# Mutating a minibinder against a GNAT acetyltransferase

A histidine sat on a β-strand of the target site, offering both a flat ring to pack against and nitrogens for hydrogen bonding. The wider site mixed hydrophobic side chains with charged ones. The target was a GNAT superfamily N-acetyltransferase from an unclassified Rhodanobacter, possibly a single domain of it, and the binder was a helical protein of 64 residues.

Target sequence: MSSSTIREQTAAPHEFPVVPDDHWVERLHDGSYVLIRQLRQEDRAREIEFIRRLSPDSRRARFLSEFREPSPALVDQMMTVDGDRSAAFVALVHDDGTLREIGISRYGATSEPDTGECAISVADDWQRRGLGTILMRRAMGMALRHGYRRMISLDAASNDTMHHFTHRLGFSRCTDPDDGTQVIHSIDLVGA

Starting binder: MKKFSKDIKEVIKAVGLALDEGKEEIKKMSAEEIFEKPKNNPKFREIFKKLIIDEKLFDEIFKD

Co-folded model of the target and the binder:
């Protein structure tokens, strides 16, 4: 049995965008344009304002907690990326006199060396325009290039928006039999 | 001659990179240099306009 026959029986590897540049411009479904790039340390204030501007429901969905202000420790955690085993991509627009973050995707290490954990947030007034897909595919593509073979997301079982989003991207869902309040969304980066 | 804010400089560079086949040269240019070359380019203006949500600021940037 030749290797070509095996490949024909296996779905083609995921094709994720190459990330060759510092910046790129993406067009959303509604015709607006956004700037996408990797997170930089200079983005700390933008990240704080992004979190502040999320609706309470969106913050709860992302952080699984209630708060009015992100703590310095949370912001430090969000800003900690090495560009290899962890990375983040931000979407920016120029609005109200400044360059403003409207979305972020990220991945980081888990206890399993070939499995990364991802997270995504999109500002409430920018949702459902294709931005989440753009950001997540960039994160998954970078994770694959840096050796991850699998990506997971831990999400509230009640988060229907996230369930539909991950399903469209090809994630599988698995419930935790010991904790019915959470689900694990999972995707093979190599074989989908 | 206009003085661009840091944020507007980043937008100018991003749009310049998106439109220019010779991206390595663009990476070395200042925002002012990038802006002056293509400022009348319809594609540059279109993309720039949609990234800058403030219509008055867009008009100020391209005035004169």
């Amino acid at each position: 049995m030749s290797s070509s026959t095996i490949r024909e029986q296996t779905a083609a590897p995921h094709e994720f965008p190459v990330v060759p540049d510092d910046h790129w411009v993406e067009r959303l479904h509604d015709g607006s344009y956004v700037l996408i790039r990797q997170l930089r340390q200079e983005d700390r204030a933008r990240e704080i304002e992004f979190i502040r501007r999320l609706s309470p429901d969106s913050r709860r969905a992302r952080f699984l907690s209630e708060f009015r202000e992100p703590s310095p420790a949370l912001v430090d955690q969000m800003m900690t990326v090495d560009g290899d085993r962890s990375a983040a991509f931000v979407a920016l627009v120029h609005d109200d006199g400044t360059l403003r973050e409207i979305g972020i995707s990220r991945y980081g290490a888990t206890s399993e060396p070939d499995t990364g954990e991802c997270a995504i947030s999109v500002a409430d007034d920018w949702q459902r325009r294709g931005l989440g897909t753009i950001l997540m595919r960039r994160a998954m593509g970078m994770a694959l290039r840096h050796g991850y073979r699998r990506m997971i997301s831990l999400d509230a079982a009640s988060n229907d928006t996230m369930h539909h989003f991950t399903h469209r991207l090809g994630f599988s869902r698995c419930t935790d039999p010991d904790d019915g309040t959470q689900v694990i969304h999972s995707i093979d980066l190599v074989g989908a | 001659m206009k003085k661009f804010s840091k944020d507007i400089k980043e937008v100018i560079k991003a749009v310049g990179l998106a439109l220019d086949e010779g991206k390595e040269e663009i990476k070395k240019m200042s925002a002012e240099e990038i802006f002056e070359k293509p400022k009348n380019n319809p594609k540059f203006r279109e993309i720039f306009k949609k990234l800058i949500i403030d219509e008055k600021l867009f008009d100020e940037i391209f005035k004169d």

All structures and binding outcomes here were computed, and none was measured.

That histidine was the target's H94. In the starting model, the binder's first helix ran past the target's E42, R46, L99, H23 and V25, while its fourth helix met Y33, V34 and H94. Each variant was built on the running best, initially the starting binder, and compared with it.

## D to R at position 7, I to Y at position 8

Changing D to R at position 7 and I to Y at position 8, both in the first helix, was predicted to weaken binding. The binder's D7 had formed a salt bridge with the target's R46, packed against T98 and L99, and hydrogen-bonded to the L99 backbone. Its I8 had rested on H94. The variant could not be placed reliably. Arginine facing arginine plausibly caused repulsion, though the bulky tyrosine may have contributed.

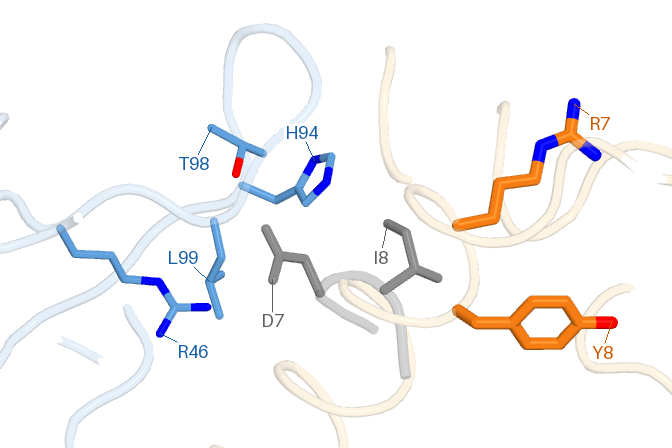
D to R at position 7 and I to Y at position 8, laid onto the earlier pose near R46, H94, T98 and L99, with old side chains gray, new ones orange and target residues blue. Only one of the repeated predictions is pictured each time, with dashes for its possible hydrogen bonds; the discussion ignores those that don't recur across predictions.

## K to Q at position 6, L to V at position 51

With K to Q at position 6 and L to V at position 51, the modelled interaction got weaker. The binder's K6 had paired with the target's E42, while L51, in the fourth helix, had touched Y33 and V34 and shared a backbone hydrogen bond with H94. No dependable pose emerged. Glutamine lacks the charge and valine has less reach, so either could have mattered.

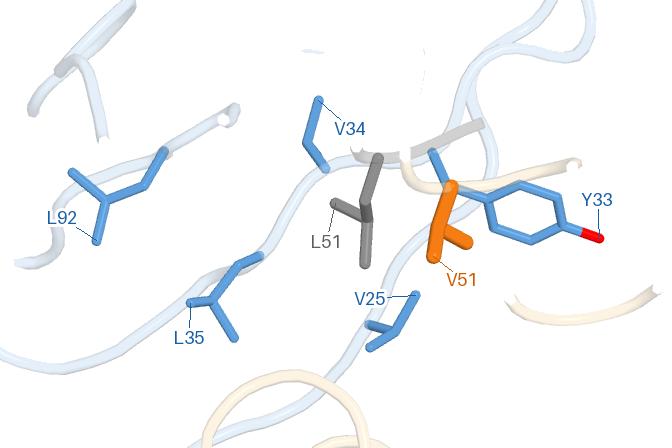
L to V at position 51, laid onto the earlier pose near the target's V25, Y33, V34 and L35.

## D to V at position 7

On its own, D to V at position 7 had a negative predicted effect. The binder's placement became uncertain. Valine can neither pair with the target's R46 nor accept a side-chain hydrogen bond from the L99 backbone, which suggested that this position needed aspartate's polar chemistry.

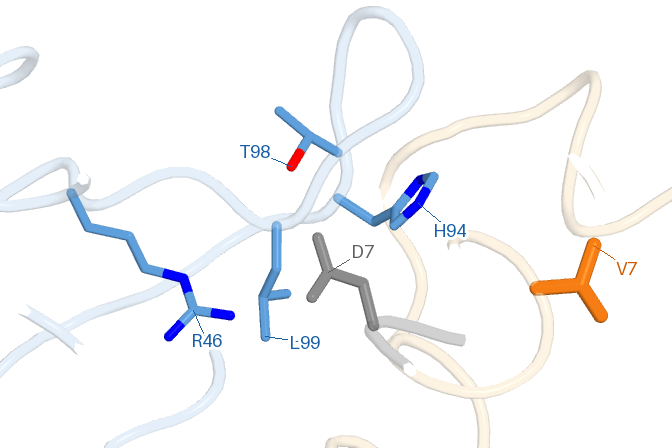
D to V at position 7, laid onto the earlier pose near the target's R46, T98 and L99.

## K to N at position 23

The mutation K to N at position 23 underperformed in silico. This second-helix lysine had made no lasting contact with the target, yet the variant lacked a reliable pose. The contacts did not explain the result.

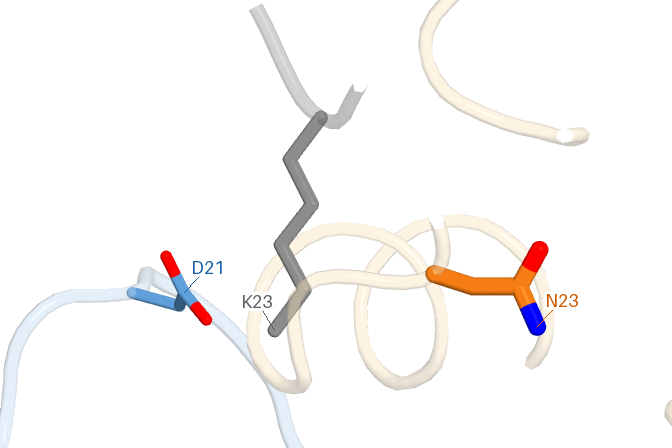
K to N at binder position 23, laid onto the earlier pose near the target's D21.

## D to V at position 7, I to Y at position 53

Pairing D to V at position 7 with I to Y at position 53 came out behind in the prediction. The binder's loop residue I53 had lain against the target's V93, D95 and W126, with a backbone hydrogen bond to H94. Again the pose was unresolved. Since valine at 7 had done as much alone, little could be learned about the tyrosine.

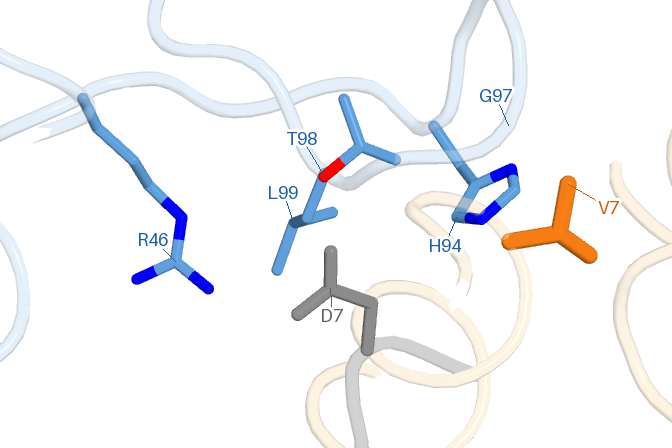
D to V at position 7, laid onto the earlier pose near the target's R46, H94, T98 and L99.

## V to I at position 11, I to L at position 47

Together, V to I at position 11 and I to L at position 47 were predicted to strengthen binding, and both entered the running best. In the first helix, V11 had only grazed the target's H94 and L99, whereas I11 packed against both. In the fourth, L47 kept isoleucine's contact with Y33.

Elsewhere, the binder's E10 gained packing on the target's R37, and L51 on V25. Its I8 left H94, and L51 and I53 lost their backbone hydrogen bonds to that histidine. Isoleucine's extra carbon may have filled a gap, but neither mutation was tested alone.

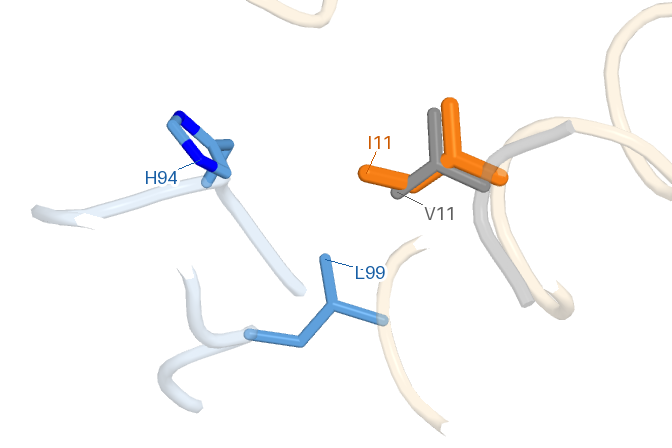
V to I at position 11, beside the target's H94 and L99.

## D to E at position 7, E to R at position 21

Combining D to E at position 7 with E to R at position 21 left predicted binding about level, and neither was kept. The binder's E7 preserved the salt bridge to the target's R46 and the packing on T98 and L99, but lost the hydrogen bond to the L99 backbone. Loop position 21, previously without a stable contact, now reached W24, and the binder's L17 met H23. These gains may have offset the loss.

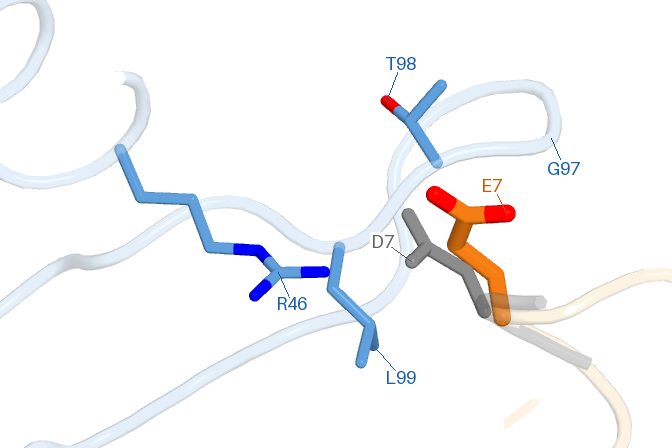
D to E at position 7, beside the target's R46, G97, T98 and L99.

## E to D at position 21

The change of E to D at position 21 made little difference in the prediction and was not retained. Neither acid held a persistent contact with the target, so shortening this loop side chain apparently disturbed little.

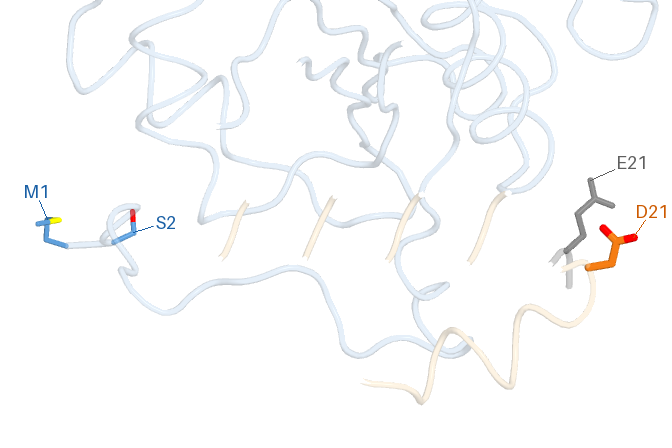
E to D at binder position 21, near the target's M1 and S2.

## K to Y at position 6, E to R at position 21

For K to Y at position 6 with E to R at position 21, the predicted effect was strongly negative. No trustworthy pose remained. Arginine at 21 had already appeared in a neutral variant, so suspicion fell on tyrosine, which put a bulky, uncharged ring where lysine had paired with the target's E42.

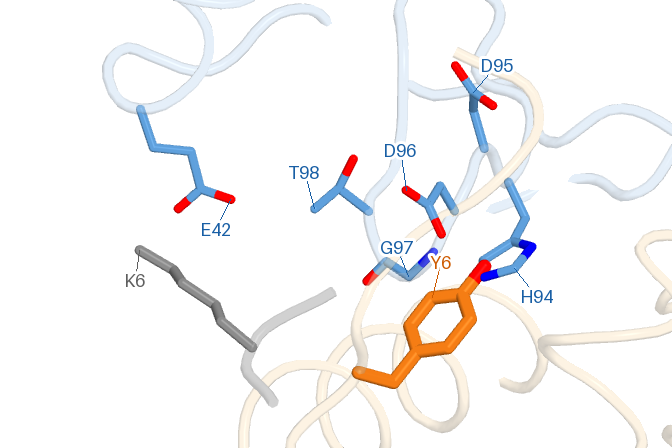
K to Y at position 6, laid onto the earlier pose near the target's E42, H94 and D96.

## A to L at position 18, E to M at position 21

The variant carrying A to L at position 18 and E to M at position 21 underperformed in silico. The binder's A18, in the first helix, had nestled against the target's V25, while E21 had no regular partner. Leucine may have been too large for that spot, but without a well-defined pose this remained a guess.

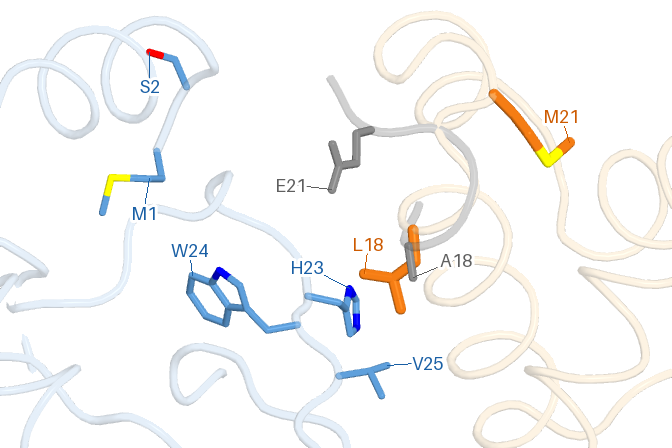
A to L at position 18 and E to M at position 21, near the target's H23, W24 and V25.

## K to L at position 6, L to G at position 47

After K to L at position 6 and L to G at position 47, the modelled interaction was roughly unchanged in strength, and the running best stood. The binder adopted a different pose, however. Its L6 had no counterpart to lysine's salt bridge with the target's E42, and G47 merely brushed V19 where leucine had packed on Y33. The tie therefore did not show that these side chains were dispensable in the original arrangement.

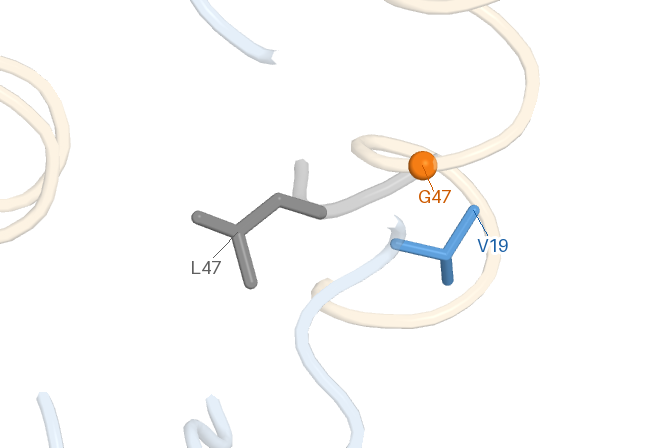
L to G at position 47, with the old binder laid onto the new pose near the target's V19.

## P to Y at position 38, D to N at position 64

Introducing P to Y at position 38 and D to N at position 64 came out far ahead in the prediction, and both were carried forward. Neither position, one in the third helix and one at the C-terminus, touched the target consistently before or after. Elsewhere, the binder's L47 gained packing on the target's V25, and its D54 no longer sat close to the like-charged D96. The effect was presumably indirect, perhaps through the shape of the binder's fold, and could not be assigned to either mutation.

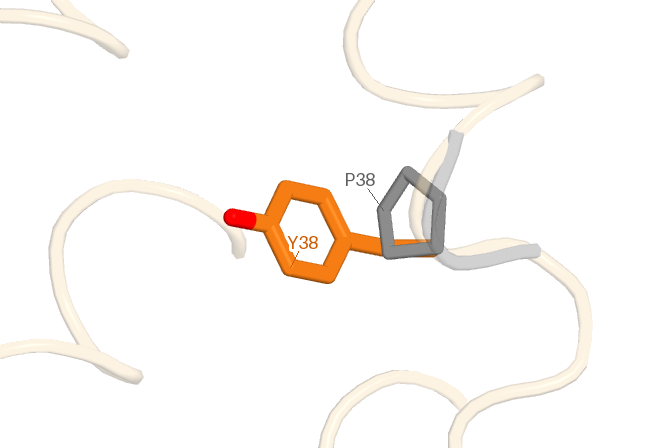
P to Y at position 38, with no target residue close enough to be drawn.

## D to F at position 7

Substituting D to F at position 7 was predicted to weaken binding sharply. The variant found no settled position on the target. Like valine, phenylalanine could not reproduce the salt bridge to the target's R46 or the hydrogen bond to the L99 backbone, and its ring may also have crowded the site.

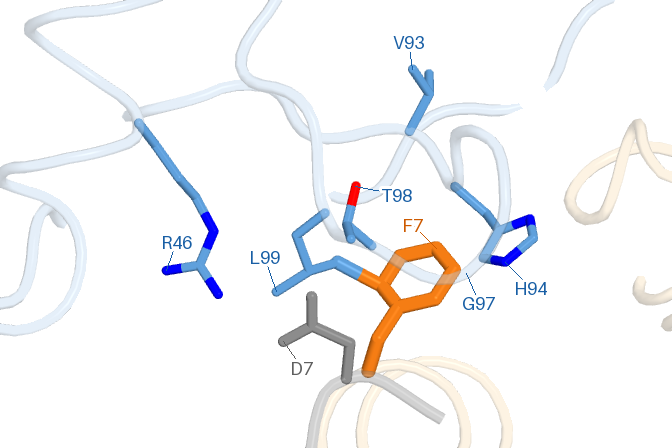
D to F at position 7, beside the target's R46, H94, T98 and L99.

## I to L at position 52

With I to L at position 52, the modelled interaction got stronger, and this variant became the running best. Both side chains packed on the target's H94 from the fourth helix, but L52 added a hydrogen bond from its own backbone to the histidine. Leucine branches one carbon farther from the main chain, which may have let the backbone settle into a better position.

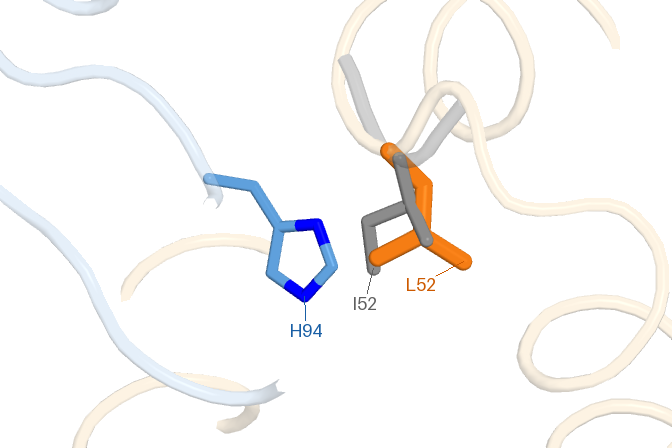
I to L at position 52, beside the target's H94.

## D to E at position 7, L to F at position 57

The pair D to E at position 7 and L to F at position 57 underperformed badly in silico. This time E7 kept its packing on the target's T98 and L99 but lost both the R46 salt bridge and the bond to the L99 backbone. In the fifth helix, L57 had only skimmed H94 and G97, while F57 pressed on both and on D96.

The binder's I53 regained contact with V93 and the H94 backbone, but L52 lost its hydrogen bond, L17 left the target's H23, and D54 again approached D96. Because glutamate at 7 had been tolerated earlier, the new ring may have shifted the binder, though it was not tested separately.

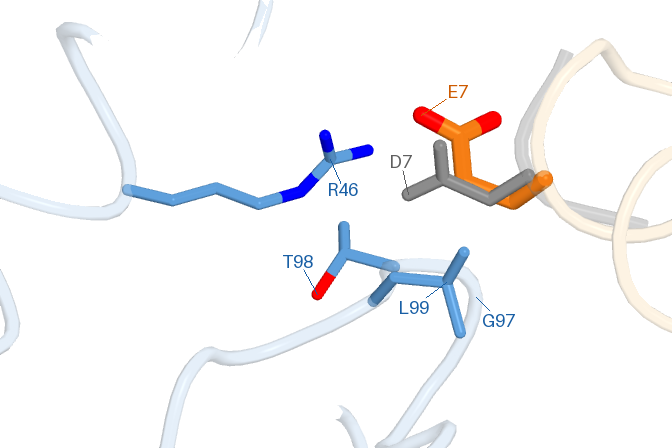
D to E at position 7, beside the target's R46, G97, T98 and L99.

## L to S at position 17, L to Q at position 47

Making L to S at position 17 and L to Q at position 47 had a large negative predicted effect. The binder's L17 had covered the target's H23, and L47 had spanned V25 and Y33. The pose became unreliable, plausibly because polar side chains replaced hydrophobic packing on both contacting helices at once.

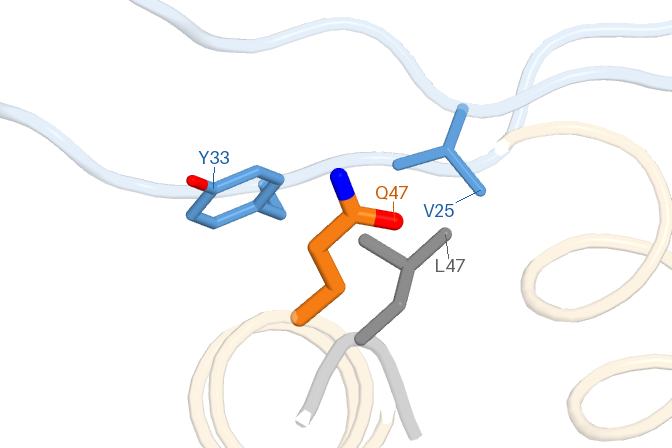
L to Q at position 47, laid onto the earlier pose near the target's V25 and Y33.

## A to M at position 18, L to E at position 57

A variant with A to M at position 18 and L to E at position 57 came out far behind in the prediction. Like alanine, M18 touched the target's V25, and E57 turned leucine's glancing contacts into hydrogen bonds with H94 and the G97 backbone. The binder's I8 and I53 also regained contacts at or beside H94. However, L47 lost V25 and L52 lost its hydrogen bond, so the new contacts seemed to come at the expense of existing ones.

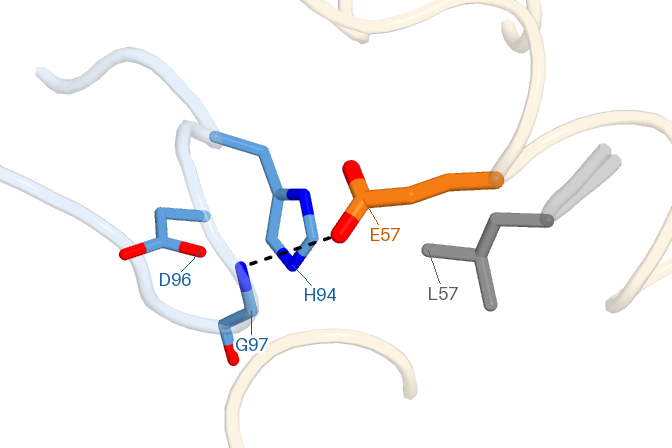
L to E at position 57, beside the target's H94, D96 and G97.

## A to M at position 18, E to P at position 55

When A to M at position 18 was joined by E to P at position 55, the modelled interaction got much weaker. Position 55, in the fifth helix, had no sustained target contact either way. The binder's M18 again met the target's V25, and I8 and L57 gained packing on H94, but L17 left H23 and L47 again lost V25. That repeated loss suggested that methionine crowded out L47, although proline could also have distorted its helix.

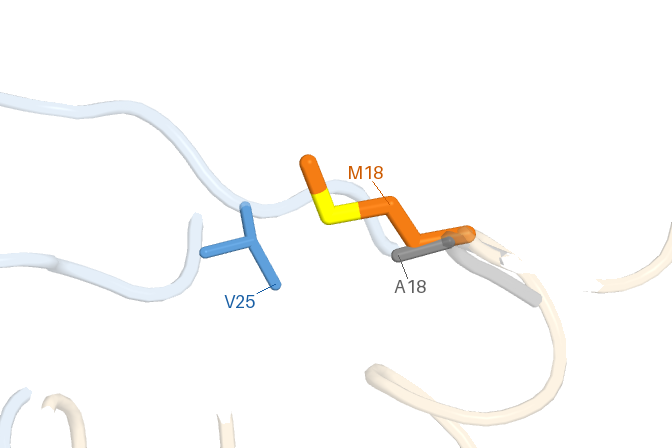
A to M at position 18, beside the target's V25.

## What the target wants from a binder

The overall best design carried V to I at position 11, P to Y at position 38, I to L at position 47, I to L at position 52 and D to N at position 64. It came out far ahead of the start in the prediction, with a confidently modelled interface.

Final binder: MKKFSKDIKEIIKAVGLALDEGKEEIKKMSAEEIFEKYKNNPKFRELFKKLLIDEKLFDEIFKN

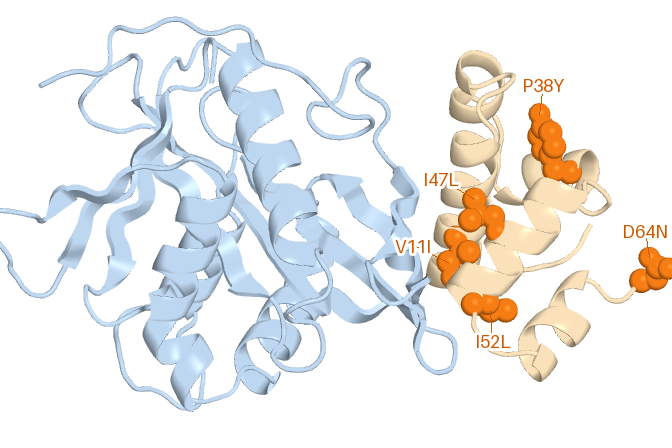
The whole final complex, with the target pale blue, the binder pale orange and side chains that differ from the start as orange spheres.

The predictions favored aspartate at binder position 7, pairing with the target's R46 and bonding to the L99 backbone. Glutamate was at best a neutral substitute, and hydrophobic replacements fared poorly. The binder's E10, never varied, supplied salt bridges to R37 and R40 and a hydrogen bond to H23, despite lying near E42.

Most other favored contacts were hydrophobic and modest in size. The binder's I11 lay against the target's H94 and L99, A14 against H23 and L35, L17 against H23, and A18 against V25. In the fourth helix, L47 and L51 covered V25 and Y33, K50 leaned on Y33, and L52 both packed on H94 and hydrogen-bonded to it.

The predictions argued against losing the acid at position 7. More tentatively, since these mutations came in pairs, they disfavored larger side chains at 18, polar ones at 17 and 47, and phenylalanine or glutamate at 57. They also favored keeping Y38 and N64 together, although neither lay in the interface.